User: The target is a MobA/VirD2-like nuclease domain-containing protein from Lachnospiraceae.

Target sequence: MKKGTLLVVRKPYQGDTVIQNTLNYAIGSLFADEEDILTSYIDNGDDSDQIIEEYYRLQAPYNMTDHRRMFHFILTTRTSKSMCTILEEGAYALQDYFSSIGYQAVMVLHSGSYNDALNYHYHVLLNPISVTGCRIQDKYQIYQDIVNYLNQYTHTLWDWKYRSDH

Starting binder: SDDDEEFIRRYMEHALDGGDDDDEDELLKELKRRYRRAKAAGDKELARRFAKAYLEAAFMSGAPDPDFLDEYYKQ

Predicted starting complex, target first:
């Protein structure tokens, strides 16, 4: 039985406001604790406005009209009682992975229930443009590569699937 | 109420399971409705919990309602 899942949000994430809106929601004070944010290739990870600017700055040399401006994943478990250790190991592995392949990313831990049965999860927000100007072309390959890395470098078996059907 | 708390718990577990949720738009509408009901009743803590659940679920679906954002953040 697999214990972890990378959920892929199937939205196209196109348009001028996607970076601002997605990062503001993920890092917003209602959800975020500064200790619960991991980054790759972010100079000032403590300031959401600066993170947003860094995402825009990385994409600014390129014509992003009609191109995806964000990949959005949710790192979670298949149990109703998520273990923070499992999620933290996964998030650190993603940080290492994205850093090793030169991609800017933010991983934000969300929790929000008043109940003892909280389900923790990480939002993973990946810039499709690398720090060297390469754009992710094959989305299914990157999903598979992420899961392969997680399975190799964590103590948990992972798969990926879309969060919802189309 | 106990019904409201059970609804939040059940919905968040479902949203994180990654299953087929054909009625997700209706569930998001119900979270907004319960938020407005709690706010009208003066239950600020329950209203905040429904707003948080809505924003999380809408963010996971990738389709947050900007009119709700204006309503919540303008209070």
């Amino acid at each position: 039985m697999k214990k972890g899942t990378l959920l892929v949000v199937r939205k196209p994430y196109q348009g001028d406001t996607v970076i601002q809106n997605t990062l503001n929601y993920a890092i917003g004070s209602l959800f975020a604790d500064e200790e619960d944010i991991l980054t790759s290739y972010i100079d000032n990870g403590d300031d959401s406005d600066q993170i947003i600017e860094e995402y825009y700055r990385l994409q600014a040399p390129y014509n992003m009209t009609d191109h995806r401006r964000m990949f959005h994943f949710i790192l979670t478990t298949r149990t109703s009682k998520s273990m923070c250790t499992i999620l933290e190991e996964g998030a650190y592995a993603l940080q290492d992975y994205f850093s090793s392949i030169g991609y800017q990313a933010v991983m934000v831990l969300h929790s929000g229930s008043y109940n003892d049965a909280l389900n923790y999860h990480y939002h993973v927000l990946l810039n499709p443009i690398s720090v060297t100007g390469c754009r992710i072309q094959d989305k299914y390959q990157i999903y598979q590569d992420i899961v392969n890395y997680l399975n190799q470098y964590t103590h948990t078996l992972w798969d990926w699937k879309y969060r919802s059907d189309h | 109420s106990d019904d409201d708390e059970e609804f939040i718990r059940r919905y968040m577990e479902h949203a994180l399971d990654g299953g087929d949720d054909d009625d997700e738009d209706e569930l998001l509408k119900e979270l907004k409705r319960r938020y407005r009901r709690a706010k009208a009743a003066g239950d600020k803590e329950l209203a905040r919990r429904f707003a948080k659940a809505y924003l999380e679920a809408a963010f996971m679906s990738g389709a947050p309602d900007p009119d709700f954002l204006d309503e919540y953040y303008k209070q």

All structures and binding outcomes here come from computation, not measurement.

What does E5Y/S61A/A63N do to the binder?

Reply: Predicted affinity increases greatly, and this design becomes the parent. Binder position 5 gives up a backbone hydrogen bond to target Y114, neither Y5 nor N63 holds a steady contact, and A61 only grazes target V9, K11 and R163. The gains lie elsewhere, including a salt bridge from binder D17 to target R78 and a backbone hydrogen bond from binder M12 to target N119. The benefit may be indirect, and no single swap can be credited.

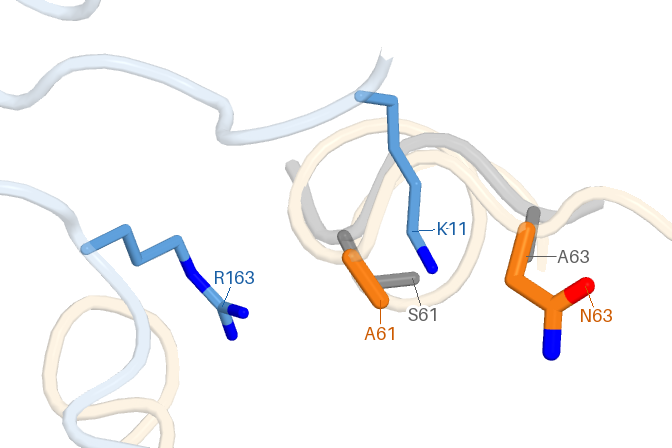
S61A/A63N near target K11 and R163, with old side chains in gray, new ones in orange and target residues in blue. The close-ups each come from a single predicted structure, whose polar contacts are dashed; a bond that most other predictions lack is treated as absent in the text.

User: How does R48Y/Y73F compare with that parent?

Reply: It is disfavored by the calculation. Binder Y48 keeps the arginine's contact with target L30 and adds a hydrogen bond to its backbone. F73 also rests on L30, whereas Y73 skimmed target N24 and Y25. However, binder K52 loses L30 and binder M12 loses its bond to target N119, so losses elsewhere may outweigh the local gains.

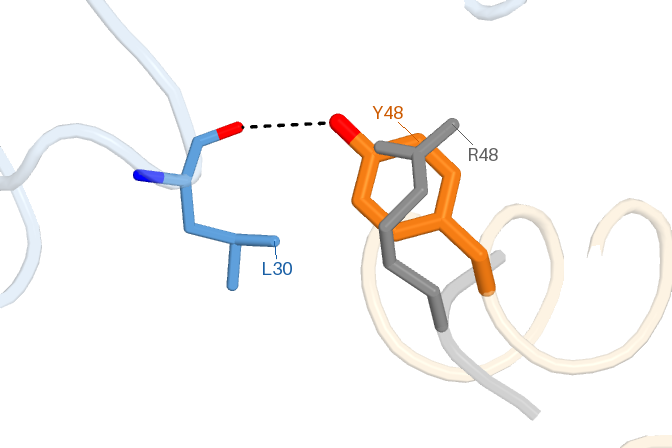
R48Y beside target L30.

User: What about K52M/A61S?

Reply: Predicted affinity decreases sharply, and the binder cannot be placed reliably. In the parent, K52 on helix 3 lies against target L30 and F31. Methionine keeps a long nonpolar chain but lacks the charged tip, which may matter here. A61S also undoes an earlier swap, so the cause is uncertain.

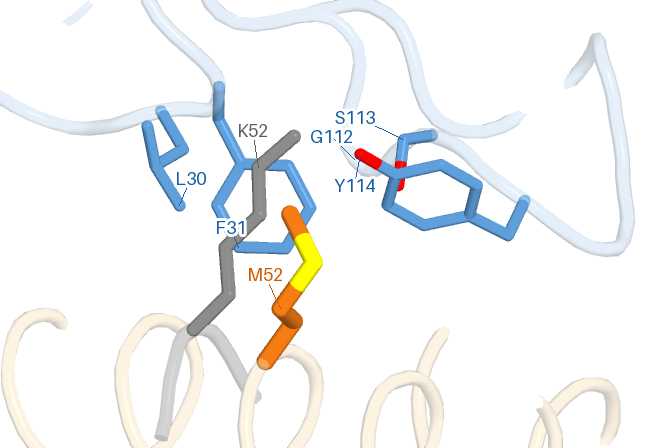
K52M with target L30, F31 and Y114.

User: And A15Q/L16F/D21Y/K52A?

Reply: This design is expected to reduce affinity greatly, and it yields no dependable complex. The parent's A15 and L16 make backbone hydrogen bonds to target R163 and R78, respectively, and its D21 bonds to target H166. Larger side chains could disturb these, while alanine at 52 removes most of the chain that meets target L30 and F31.

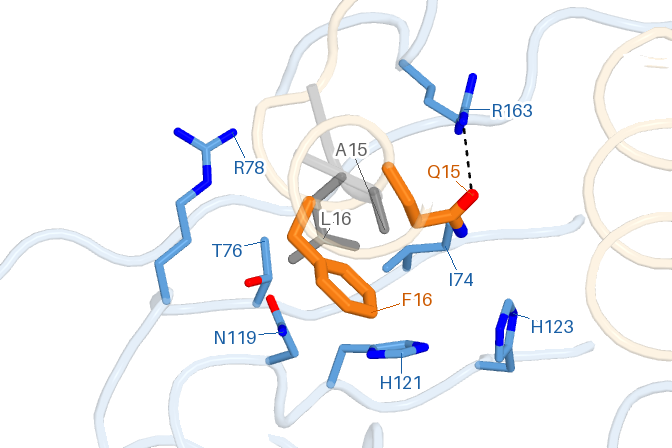
A15Q/L16F among target I74, R78, H121 and R163.

User: What happens with E56G/Y72N?

Reply: The calculation strongly disfavors it and leaves the binding geometry unresolved. Binder E56 hydrogen-bonds to target H121 and touches F31, while binder Y72 leans on target L30. Glycine removes the carboxylate and may loosen helix 3, and asparagine gives up an aromatic surface. Either could be costly.

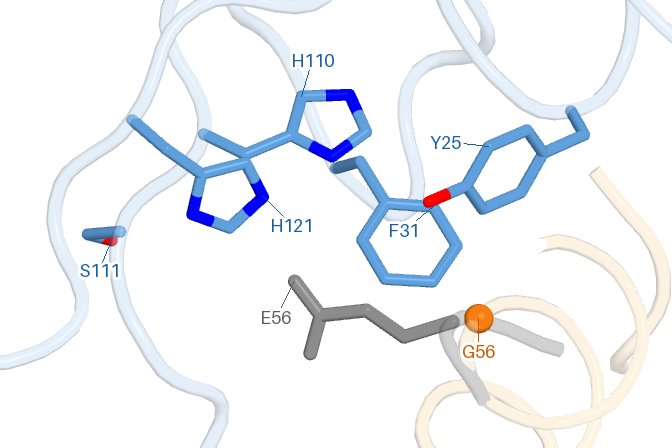
E56G overlaid on the parent's pose, near target Y25, F31, H110 and H121.

User: How does D17A/E24N/K52Q/Y73K fare?

Reply: Predicted affinity drops steeply, with no trustworthy placement. The parent's D17 and E24 form salt bridges with target R78 and R163, and both acids are neutralized here. That could contribute, but the design also changes binder K52, beside target L30 and F31, and binder Y73, at the rim, so neither bridge is shown to be essential.

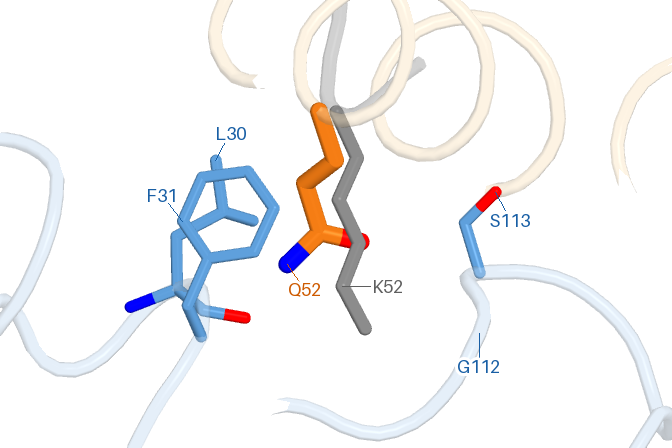
K52Q superimposed on the parent's pose, beside target L30 and F31.

User: What is the effect of Y5V/M60D?

Reply: A large decrease in affinity is predicted, and no clear binding mode emerges. Binder Y5 has no stable partner, but M60 nestles among target I74, H121, H123 and R163. Aspartate is short, charged and costly to shield from water, even near an arginine. M60D is thus the likelier cause, though it is not tested alone.

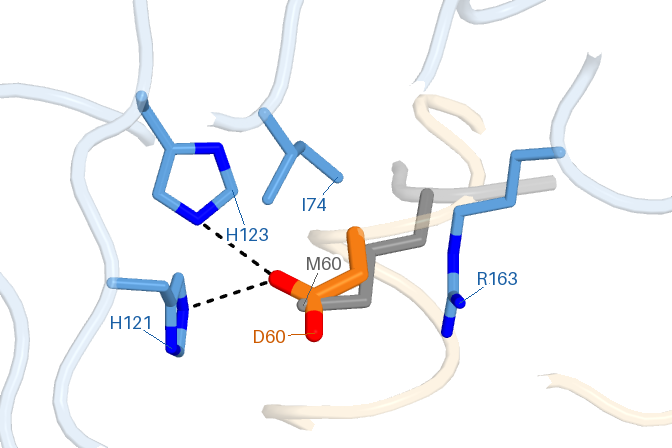
M60D facing target I74, H121, H123 and R163.

User: And M12Y/K52W?

Reply: It is heavily disfavored by the calculation, which settles on no reliable arrangement. Binder M12 fits against G112 and N119 in a target loop, and binder K52 lies along target L30 and F31. Both flexible chains become bulky, rigid aromatics, which these surfaces may be unable to accommodate.

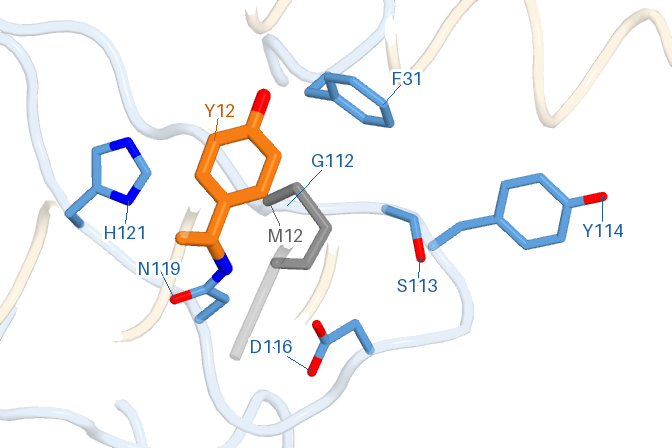
M12Y near target G112, Y114, N119 and H121.

User: What does G19N/Y72A give?

Reply: Predicted affinity falls a long way, and the binder's position becomes uncertain. Binder G19 only brushes target S164, but its loop may need glycine's backbone freedom. Alanine at 72 removes the ring that meets target L30. The design containing Y72N loses that ring too, which suggests, without proving, that it is useful.

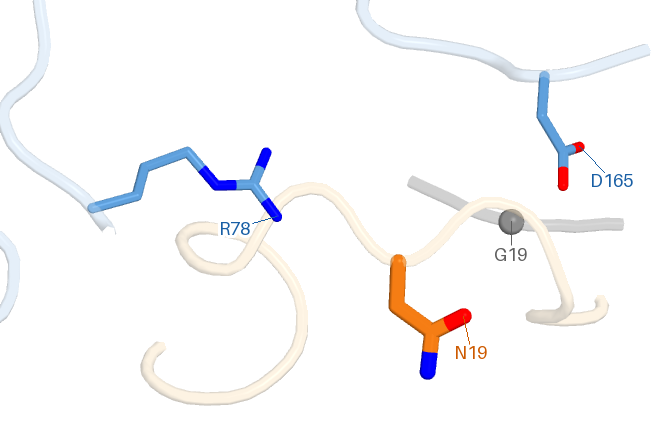
G19N laid onto the parent's pose, with target R78 and D165.

User: How about E13N/L16H/G62I?

Reply: These swaps are expected to reduce affinity substantially, leaving no credible complex. E13N removes a negative charge close to target D116, which in principle eases repulsion. But L16H puts a polar ring where leucine meets target H121, and G62I adds a branched chain to a binder loop near target V9, K11 and Y13. Lost packing or loop strain may dominate.

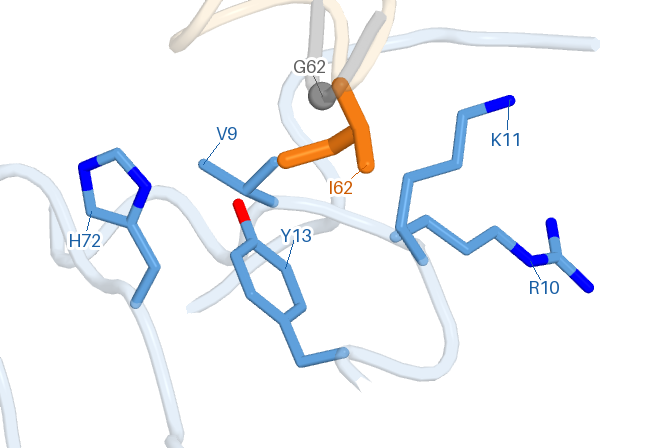
G62I overlaid on the parent's pose, near target V9, K11 and Y13.

User: What comes of M60I/P64L?

Reply: It is expected to enhance affinity and becomes the new parent. Binder I60 keeps methionine's contact with target I74 and R163, though it loses H121, H123 and the backbone bond to R163. Binder L64 settles against target N21 and Y25, where proline had no lasting contact. Elsewhere, binder K52 gains a salt bridge to target E34. Covering more of the target helix while keeping position 60 nonpolar plausibly explains the gain.

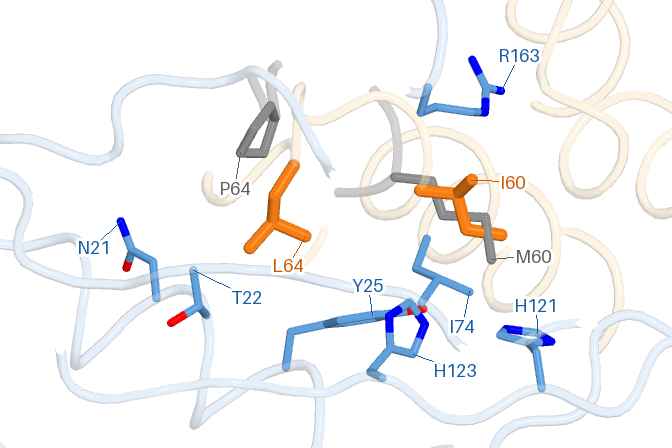
M60I/P64L with target N21, Y25, I74 and R163.

User: And R9E/E24N/P66V/L69R?

Reply: The calculation favors it, so all four swaps are carried forward. Binder E9 hydrogen-bonds to target N115, where arginine only skimmed N119. Binder N24 replaces the salt bridge to target R163 with a hydrogen bond, so a charge there appears dispensable. V66 keeps proline's contact with target N21, while R69 merely grazes target Y25, on which leucine rested. Binder Y11 also gains a bond to the backbone of target G112, and binder M12 reaches target H121. Better seating of helix 1 may be the benefit.

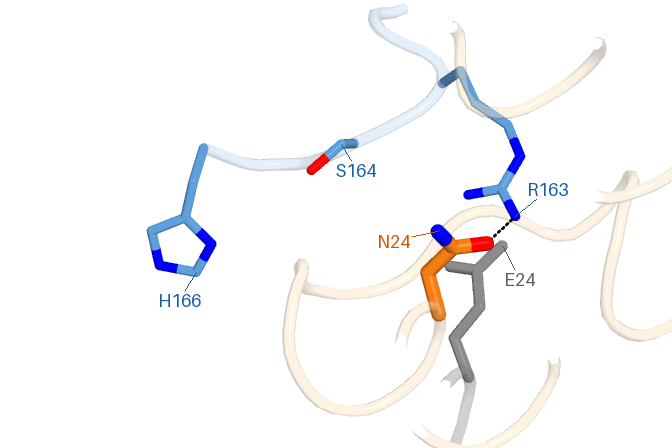
E24N beside target R163, S164 and H166.

User: What does N24D/R69E do?

Reply: Predicted affinity decreases greatly, with no well-defined complex. Binder N24 bonds to target R163, and earlier parents tolerate an acid at that position. Binder R69 has only faint contact with target N21, N24 and Y25. These contacts do not explain the drop, although extra negative charge on an already acidic binder might contribute.

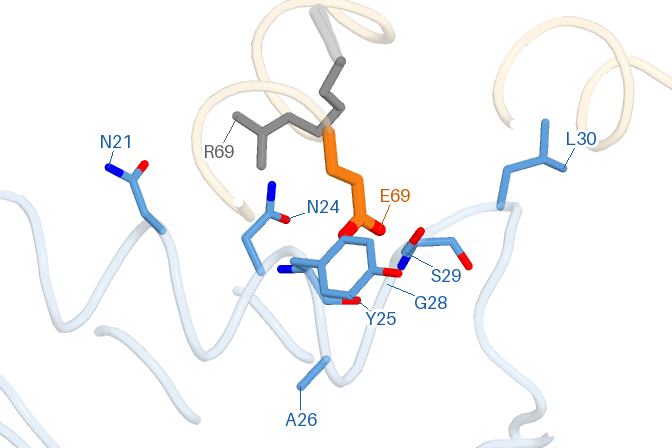
R69E placed on the parent's pose, near target N21, N24 and Y25.

User: How does E13R/L55A turn out?

Reply: It is expected to reduce affinity. Binder position 13 stays peripheral, shifting from target N119 to L118, and A55 still meets target Y25, though alanine offers less surface than leucine. Binder L64 gains contacts, but the hydrogen bonds from binder Y11 to target G112 and from binder N24 to target R163 disappear. Thinner packing and these lost bonds may account for the result.

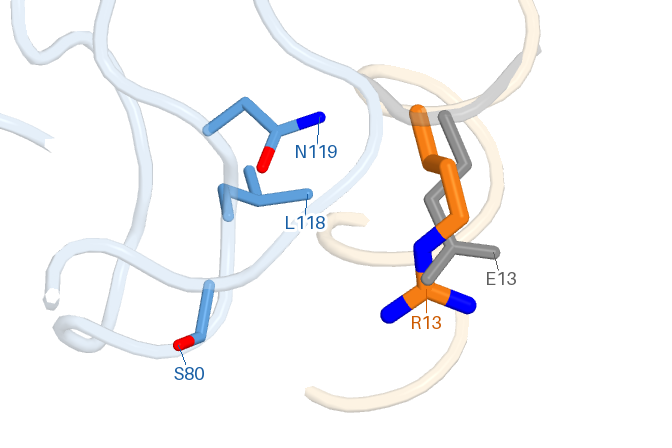
E13R near target S80, L118 and N119.

User: What about G19K/E56L?

Reply: The calculation disfavors this design by a wide margin and finds no convincing placement. In the parent, E56 hydrogen-bonds to target Y25, H110, H121 and H123. Leucine suits a helix but, like glycine earlier, offers no side-chain hydrogen bonds, which points to a need for the carboxylate. G19K also replaces a loop glycine near target S164 and may share the blame.

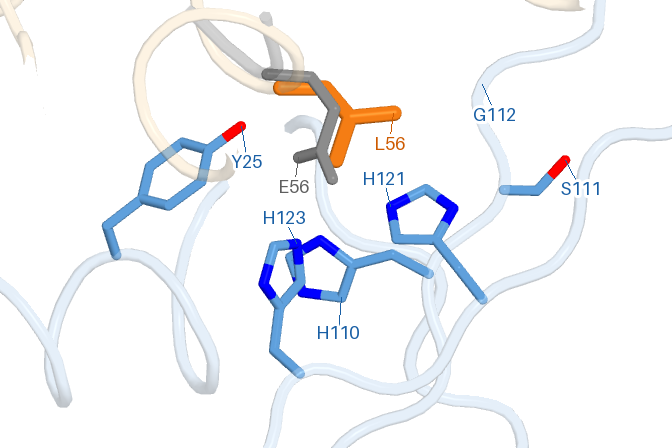
E56L superimposed on the parent's pose, among target Y25, H110, H121 and H123.

User: And G62E/R69K?

Reply: Predicted affinity is far lower, and the bound structure is uncertain. R69K preserves the charge at a lightly engaged binder position, so suspicion falls on G62E, next to target V9, K11 and Y13. Both isoleucine and glutamate there accompany large predicted losses, suggesting that the loop needs glycine's small size or flexibility.

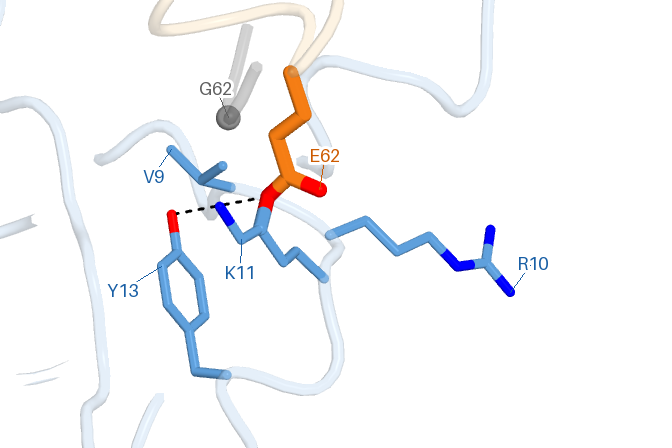
G62E beside target V9, R10, K11 and Y13.

User: What happens with A15W/V66Q?

Reply: It is expected to reduce affinity greatly. Binder W15 retains alanine's backbone bond to target R163 and adds packing against it, while Q66 only skims target N21, where valine sat snugly. The binder shifts, and its Y11, M12 and N24 lose interactions with target G112, H121 and R163, respectively. The added bulk, the looser contact at 66, or both may unseat it.

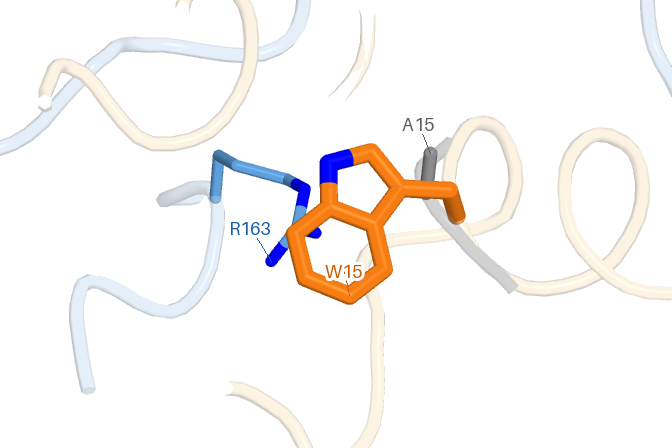
A15W next to target R163.

User: Which design is best overall?

Reply: The parent carrying E5Y/R9E/E24N/M60I/S61A/A63N/P64L/P66V/L69R. The calculation favors it far above the start and models its interface confidently.

Its sequence: SDDDYEFIERYMEHALDGGDDDDNDELLKELKRRYRRAKAAGDKELARRFAKAYLEAAFIAGNLDVDFRDEYYKQ

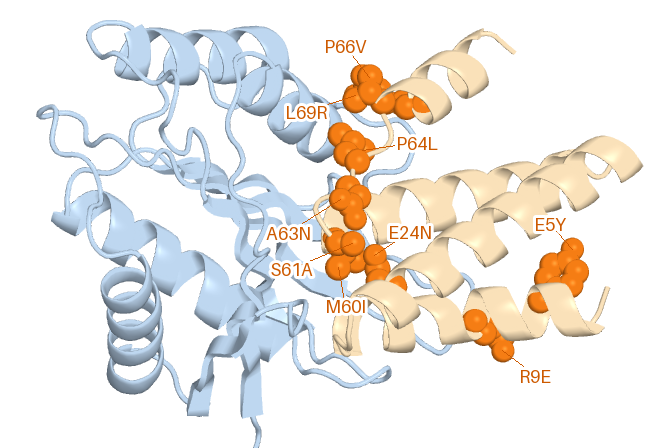
The final complex, with the target in pale blue, the binder in pale orange and side chains that differ from the start as orange spheres.

User: What does this target want from a binder?

Reply: The predictions favor an interface centered on binder helix 3. Glutamate at 56 bonds to target Y25, H110, H121 and H123. Phenylalanine at 59, never varied, sits among target T22, Y25, A26, H72 and H123. A nonpolar chain at 60 meets target I74 and R163, and lysine at 52 lies along target F31.

Around this core, they favor nonpolar binder residues at 64 and 66 against the target helix bearing N21, and at 12 and 16 against target H121. Binder E9, Y11 and N24 supply hydrogen bonds to target N115, G112 and R163, respectively.

They disfavor designs that replace binder K52, E56, Y72 or the loop glycines 19 and 62, put an acid at 60, or add bulk at 12, 15 or 16. Because every swap comes with others, these preferences remain inferences.